Scientist: What surface does this minibinder cover on its target, a bacterial DUF2188 domain-containing protein?

The target sequence is: MSAAYVEHRPISSDKNAATDHHVVIVNGASVGGKFDTQREAKDYACKEGYHPVHVARERHLQNRDIPDHWRKDPC

The starting binder is: SKKEKKLVNKIFKALLKIVKDGFGKGKSADEIFDELNMAADDLTLKEAKGDKKLRKKIQKKLGFDKLYKIVEKAEKNPKDYNFNESELEDFEED

Predicted structure:
Amino acid sequence: MSAAYVEHRPISSDKNAATDHHVVIVNGASVGGKFDTQREAKDYACKEGYHPVHVARERHLQNRDIPDHWRKDPC
Amino acid sequence: SKKEKKLVNKIFKALLKIVKDGFGKGKSADEIFDELNMAADDLTLKEAKGDKKLRKKIQKKLGFDKLYKIVEKAEKNPKDYNFNESELEDFEED
Repeated sequence: MSAAYVEHRPISSDKNAATDHHVVIVNGASVGGKFDTQREAKDYACKEGYHPVHVARERHLQNRDIPDHWRKDPC
Repeated sequence: SKKEKKLVNKIFKALLKIVKDGFGKGKSADEIFDELNMAADDLTLKEAKGDKKLRKKIQKKLGFDKLYKIVEKAEKNPKDYNFNESELEDFEED
């Protein structure tokens, strides 16, 4: 099953920028629409059976090629 | 505004409890920081009650630097970990 990435939107390089919503990215595309909280997005990804589920550790660090940007959620 | 500061302080107090409880249970600073980020998100949404402008204002005051500082300070001073009036005054002066 494909990996999922829970990401902040809008994308920003400002570590203190406000987050409008969260998205779940699978194979480079969003699934499930917009989520109000990081927890809702992570719960959706887990419920859909994606694994591993990566959650952005910091608002401004969301490069999928950099593992340290992400926390793996055990669901 | 005074209402916004009260909401930020209410959320901050709840976040301090999470940090204190986390270190008391032996969680790492990284684990607590991750929990803090999710809790701040949840609490900010709850207290803003659908007001997106208010939600964004609260998020800016409880951003990464503030949350990281809370965890860092608690990690360095576990014996004297008592997020009291001095922590609340930092928010009020803003």

Colleague: It covers a polar patch of loops, strands and the start of a helix, rich in charged side chains. The binder meets it with helices 2, 3 and 4. Every structure here is computed, and every verdict on binding is a prediction from a modelled interface, not a measurement.

Scientist: The binder's D41, in helix 2, hydrogen-bonds to the target's H22 and Q38 backbone and rests against T37. Is D41N an upgrade or a downgrade?

Colleague: A large predicted downgrade, with no reliable placement on the target. Asparagine is nearly the same size, so the site probably needs aspartate's charge or its ability to accept hydrogen bonds at both oxygens.

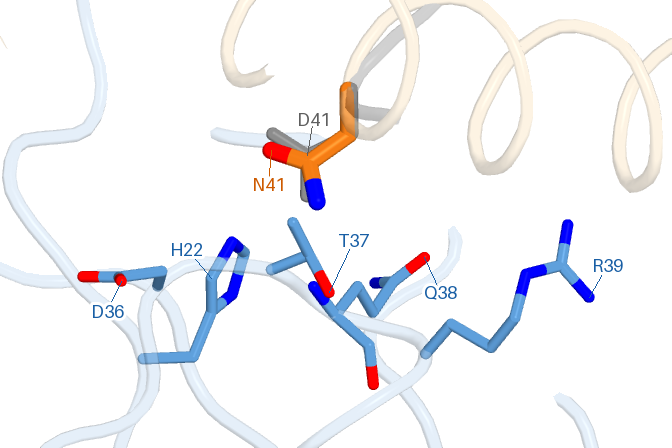
D41N beside the target's H22, T37 and Q38, with the old side chain gray, the new one orange and target residues blue. The close-ups each come from a single predicted structure, whose polar contacts are dashed; a bond that most other predictions lack is treated as absent in the text.

Scientist: Take N37E, D42K, Q59A and D65E together. Binder N37 grazes the target's R57, D42 pairs with R39, Q59 touches A18 and T19, and D65 engages K15 and N16. Which binds more strongly, this design or the running best?

Colleague: The running best, still the starting design, by a wide predicted margin. The variant's position is uncertain. Lysine facing the target's R39 could be repelled, but the mutations can't be judged separately.

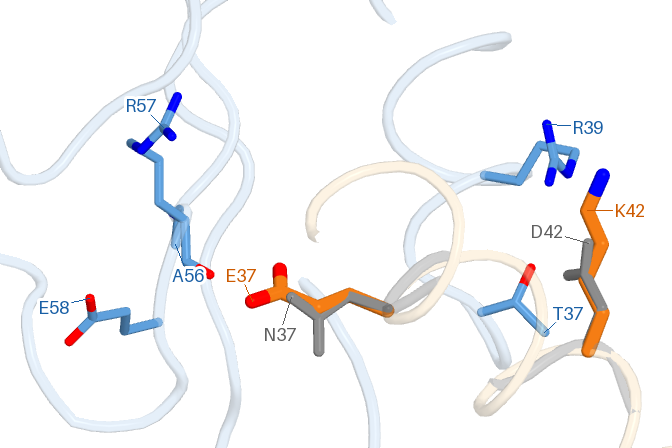
N37E and D42K near the target's T37, R39, R57 and E58.

Scientist: In helix 4, F64 lies against the target's E58, and its backbone hydrogen-bonds to N16. Would F64H give me a better binder?

Colleague: No, an equivalent one is predicted, so it isn't kept. Histidine retains those contacts, touches the target's K15 and hydrogen-bonds to E58, while binder M38 loses touch with the target's K42. The gains and loss may cancel.

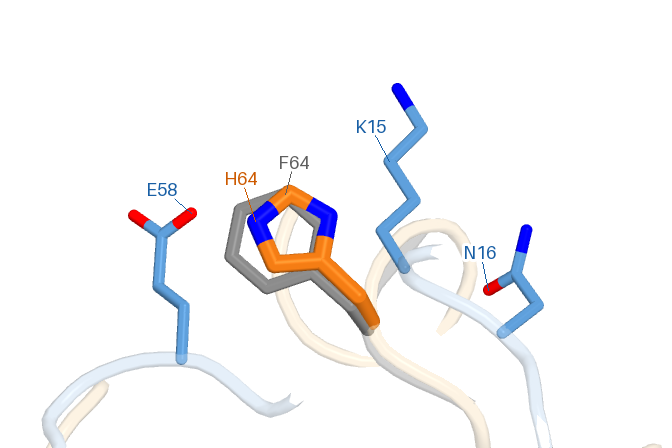
F64H with the target's K15, N16 and E58.

Scientist: Now combine D41I, R55K, F64L and D65E. R55, in helix 3, hydrogen-bonds to the target's D36 backbone, while D41 faces its H22, F64 its E58 and D65 its K15. Is this an improvement?

Colleague: No, a severe predicted regression, without a dependable binding arrangement. Isoleucine cannot make D41's side-chain hydrogen bonds, which fits the D41N result, though the other mutations may contribute.

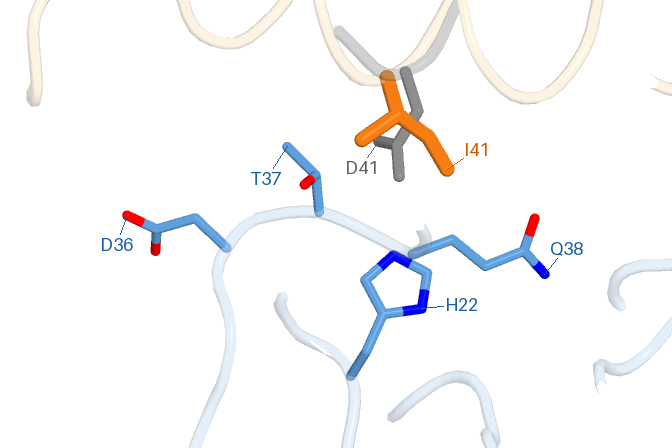
D41I among the target's H22, D36, T37 and Q38.

Scientist: D30, in helix 2, forms a salt bridge with the target's R57. Is D30K a step up or down?

Colleague: A step down, by prediction, and the new contacts are uncertain. Placing a positive charge near that arginine probably causes repulsion.

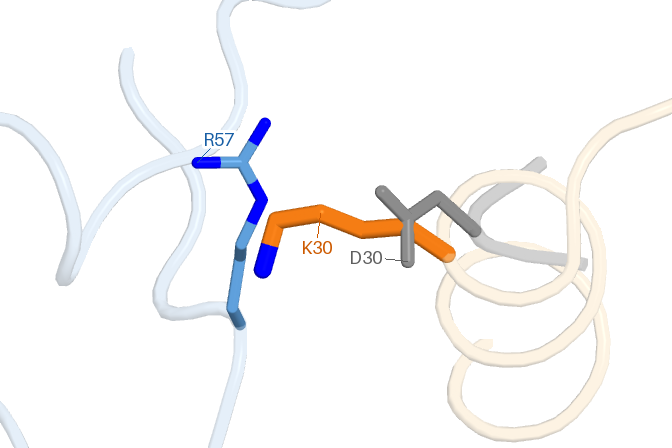
D30K and the target's R57.

Scientist: Consider D34L, N37D, R55L and D65S. Binder D34 forms salt bridges with the target's R57 and R71, N37 brushes R57, R55 reaches D36, and D65 holds K15 and N16. How does this rank against the running best?

Colleague: The running best is expected to bind far more strongly. The variant finds no convincing fit. Losing the acids at 34 and 65 plausibly loosens both helices, but no mutation is isolated here.

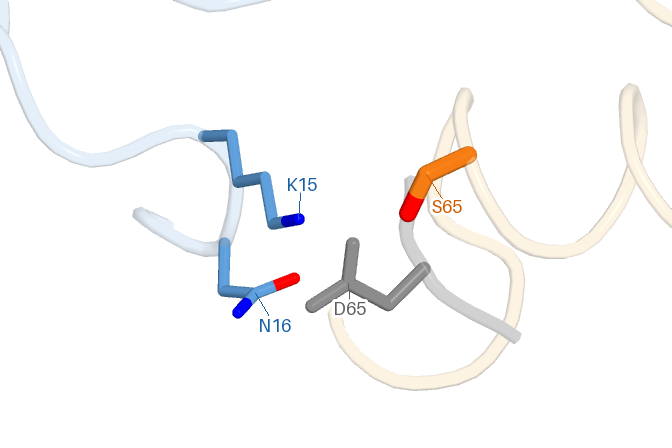
D65S beside the target's K15 and N16.

Scientist: G63, in a binder loop, only skims the target's N16. Would ordering G63H get me a better binder?

Colleague: No, a comparable one in the predictions, so the starting design stays. Histidine makes no lasting target contact, and neighbouring F64 slips off the target's E58. The loop seems to tolerate this side chain without benefiting.

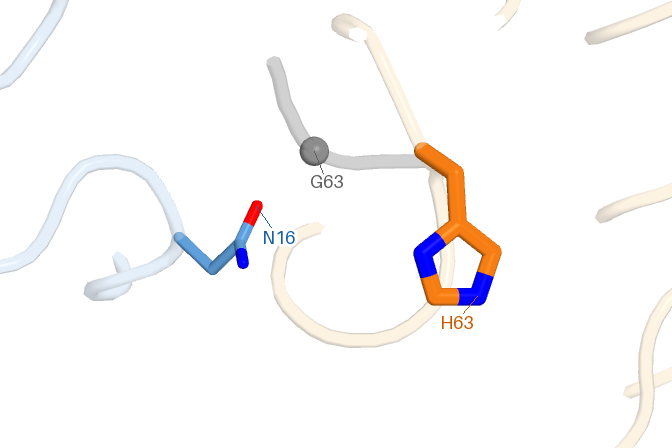
G63H near the target's N16.

Scientist: F33, in helix 2, has only a glancing contact with the target's R57. Does F33M improve binding?

Colleague: Yes, a large predicted improvement, and it becomes the running best. Methionine has no consistent contact with the target, so its contacts don't explain the gain. Perhaps replacing a rigid ring with a flexible chain lets the helix settle differently.

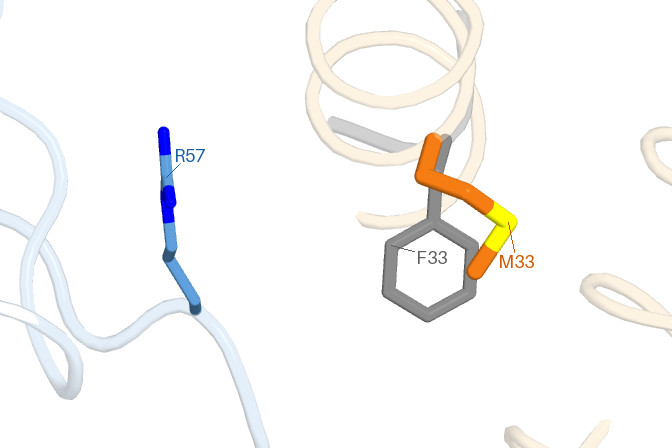
F33M with the target's R57.

Scientist: On top of F33M come N9K, D30S, D42E and L45V. N9, in helix 1, has no regular target partner, nor does D30 in this design. D42 pairs with the target's R39, and L45 leans on T37. Upgrade or downgrade?

Colleague: A predicted upgrade, and all four carry forward. E42 keeps the R39 salt bridge and also reaches T37, while V45 touches the target's D36 as well as T37. K9 and S30 remain unengaged. A longer acid and a shorter hydrophobic residue may fit this patch better, though the credit can't be divided.

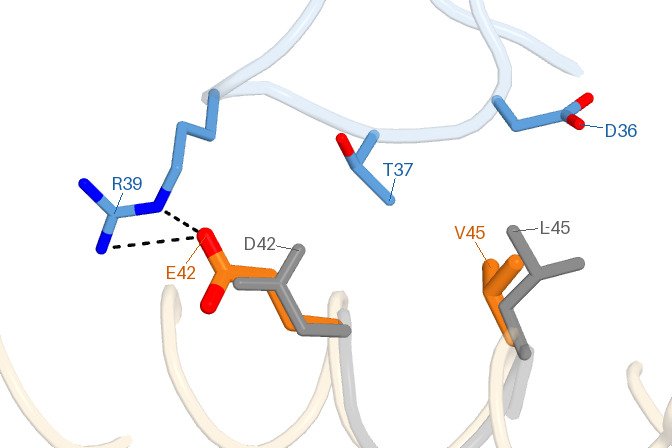
D42E and L45V beside the target's D36, T37 and R39.

Scientist: E93, in helix 5, sits outside the interface. Which binds more strongly, E93D or the running best?

Colleague: Neither; they look equivalent as modelled, and E93 stays. Aspartate doesn't engage the target either, so shortening this acid probably matters little.

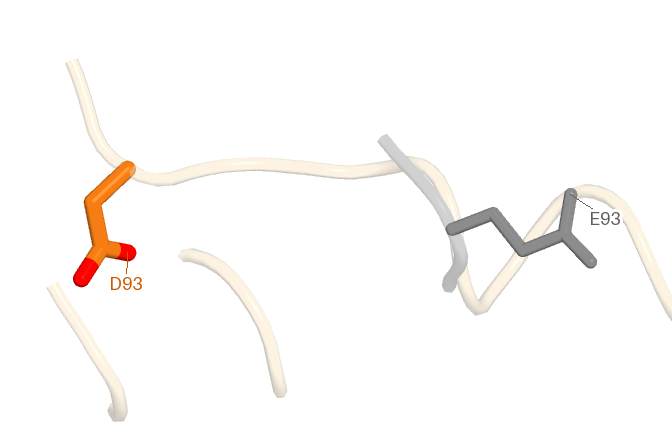
E93D on the binder, with no target residue near enough to draw.

Scientist: Binder R55 now hydrogen-bonds to the target's backbone at T19 and D20, and lies against D20. Would R55Y give me a better binder?

Colleague: No, a much worse one is predicted. Tyrosine merely brushes the target's T19, D20 and D36, and binder K56 loses its contact with A18. A stiff ring probably can't reproduce the reach and hydrogen bonding of arginine's charged tip.

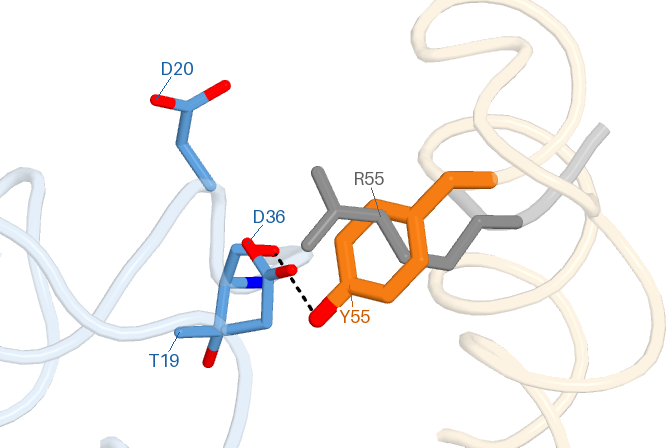
R55Y near the target's T19, D20 and D36.

Scientist: What about M38D, R55D, Q59A and D65E? M38, in helix 2, nestles against the target's R39 and R71. Binder R55 and Q59 bond to the T19 backbone, and D65 to K15 and N16. Does binding improve?

Colleague: No, it is predicted to regress sharply, leaving no trustworthy complex. Aspartate at 38 might suit the arginines' charge but gives up methionine's packing, and at 55 it may repel the target's D20. Any of the four could contribute.

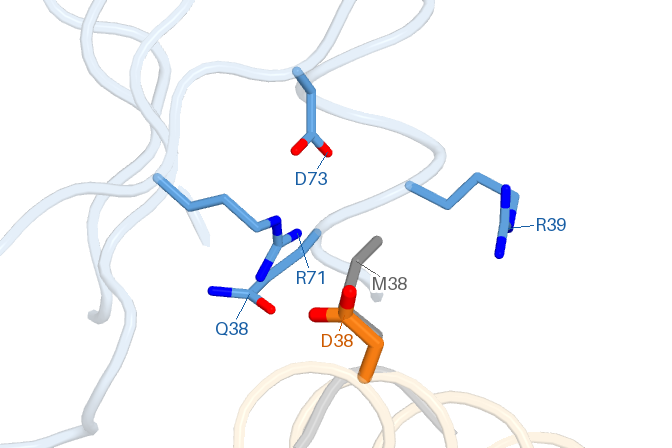
M38D among the target's Q38, R39, R71 and D73.

Scientist: Take E42M, V45M, G63Y and F64L. Binder E42 pairs with the target's R39, V45 covers D36 and T37, G63 grazes N16, and F64 lies against K15 and E58. Is that an upgrade or a downgrade?

Colleague: A large computed downgrade, and where the binder sits is unclear. The lost salt bridge, extra bulk at 45 and 63, or the missing ring at 64 could each be responsible.

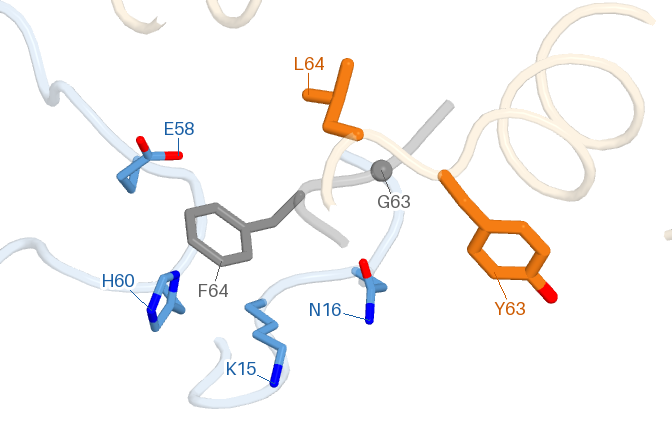
F64L and G63Y near the target's K15, N16, E58 and H60.

Scientist: Q59, in helix 3, touches the target's A18 and hydrogen-bonds to its T19 backbone. How does Q59V rank against the running best?

Colleague: The running best is predicted to bind much more strongly. Valine keeps the A18 contact but loses the hydrogen bond. Binder N37, M38 and V45 also let go of the target's E58, R39 and D36, respectively. Binder D34 gains a salt bridge to R71, and F64 meets the target's own R59, apparently without compensating. Glutamine's bond may help align the whole interface.

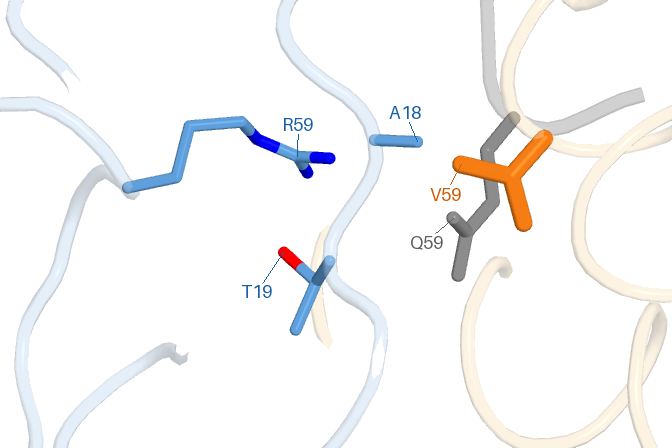
Q59V with the target's A18, T19 and R59.

Scientist: D34, in helix 2, forms a salt bridge with the target's R57 and rests on R71. Would D34N make a better binder?

Colleague: No, a far worse one, by prediction. Asparagine still touches R71, but the salt bridge goes, as does binder N37's hydrogen bond to the target's E58. With size nearly unchanged, negative charge is probably what matters beside these arginines.

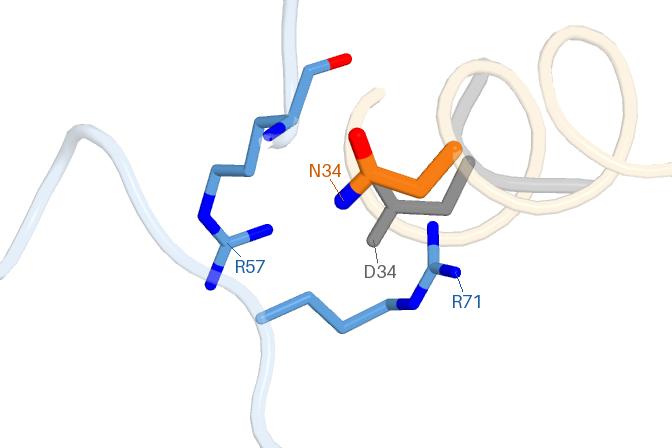
D34N beside the target's R57 and R71.

Scientist: T44, in helix 2, has no persistent target contact. Is T44S an improvement?

Colleague: Yes, a predicted improvement, and it is kept. Serine lacks threonine's methyl group and likewise has no regular target partner, so the contacts leave this gain unexplained.

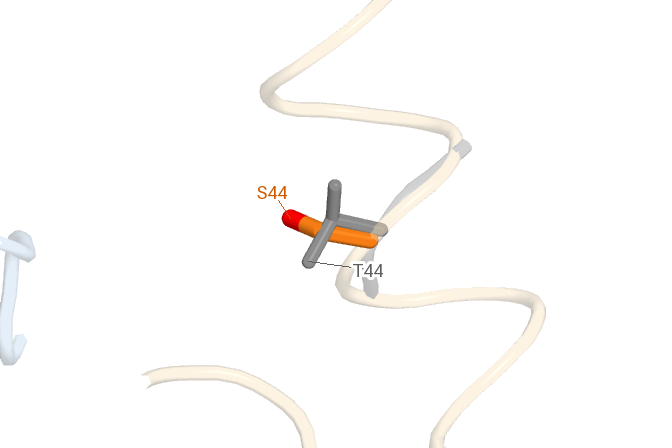
T44S on the binder, with no target residue near enough to draw.

Scientist: Which design is best overall?

Colleague: The one carrying N9K, D30S, F33M, D42E, T44S and L45V. It is predicted to bind far better than the start, with a confidently modelled interface.

Its sequence is: SKKEKKLVKKIFKALLKIVKDGFGKGKSASEIMDELNMAADELSVKEAKGDKKLRKKIQKKLGFDKLYKIVEKAEKNPKDYNFNESELEDFEED

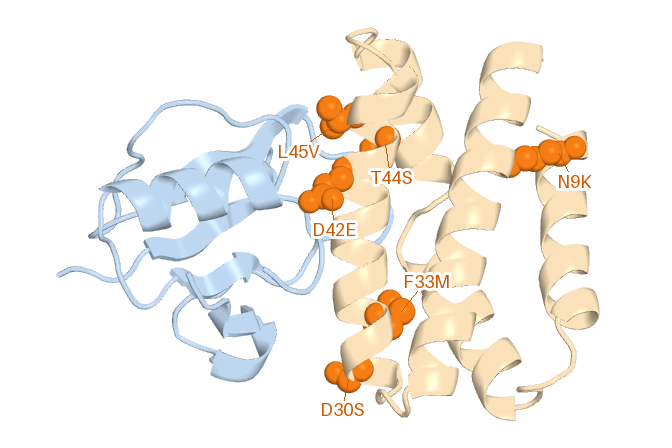
The final complex, with the target pale blue, the binder pale orange and side chains that differ from the start as orange spheres.

Scientist: So what does this target want from a binder?

Colleague: The predictions favor acids along helix 2: D34 for the target's R57, D41 for H22 and the Q38 backbone, and an acid at 42 for R39. Beside them, binder M38 and V45 supply hydrophobic packing, and N37 hydrogen-bonds to the target's E58 and R57 backbone. Helix 3 needs long hydrogen-bonding side chains, R55 and Q59, for the target's backbone around T19, while binder K56 pairs with D20. In helix 4, a ring at 64 and aspartate at 65 suit the target's K15 and N16, though positions 37, 38, 42, 45 and 65 change only in combinations.

The predictions argue against neutralizing binder D34 or D41, even with asparagine, removing the hydrogen bonds at 55 or 59, or putting lysine at 30. They also favor methionine at 33 and serine at 44, so positions beside the interface deserve attention even without a steady contact of their own.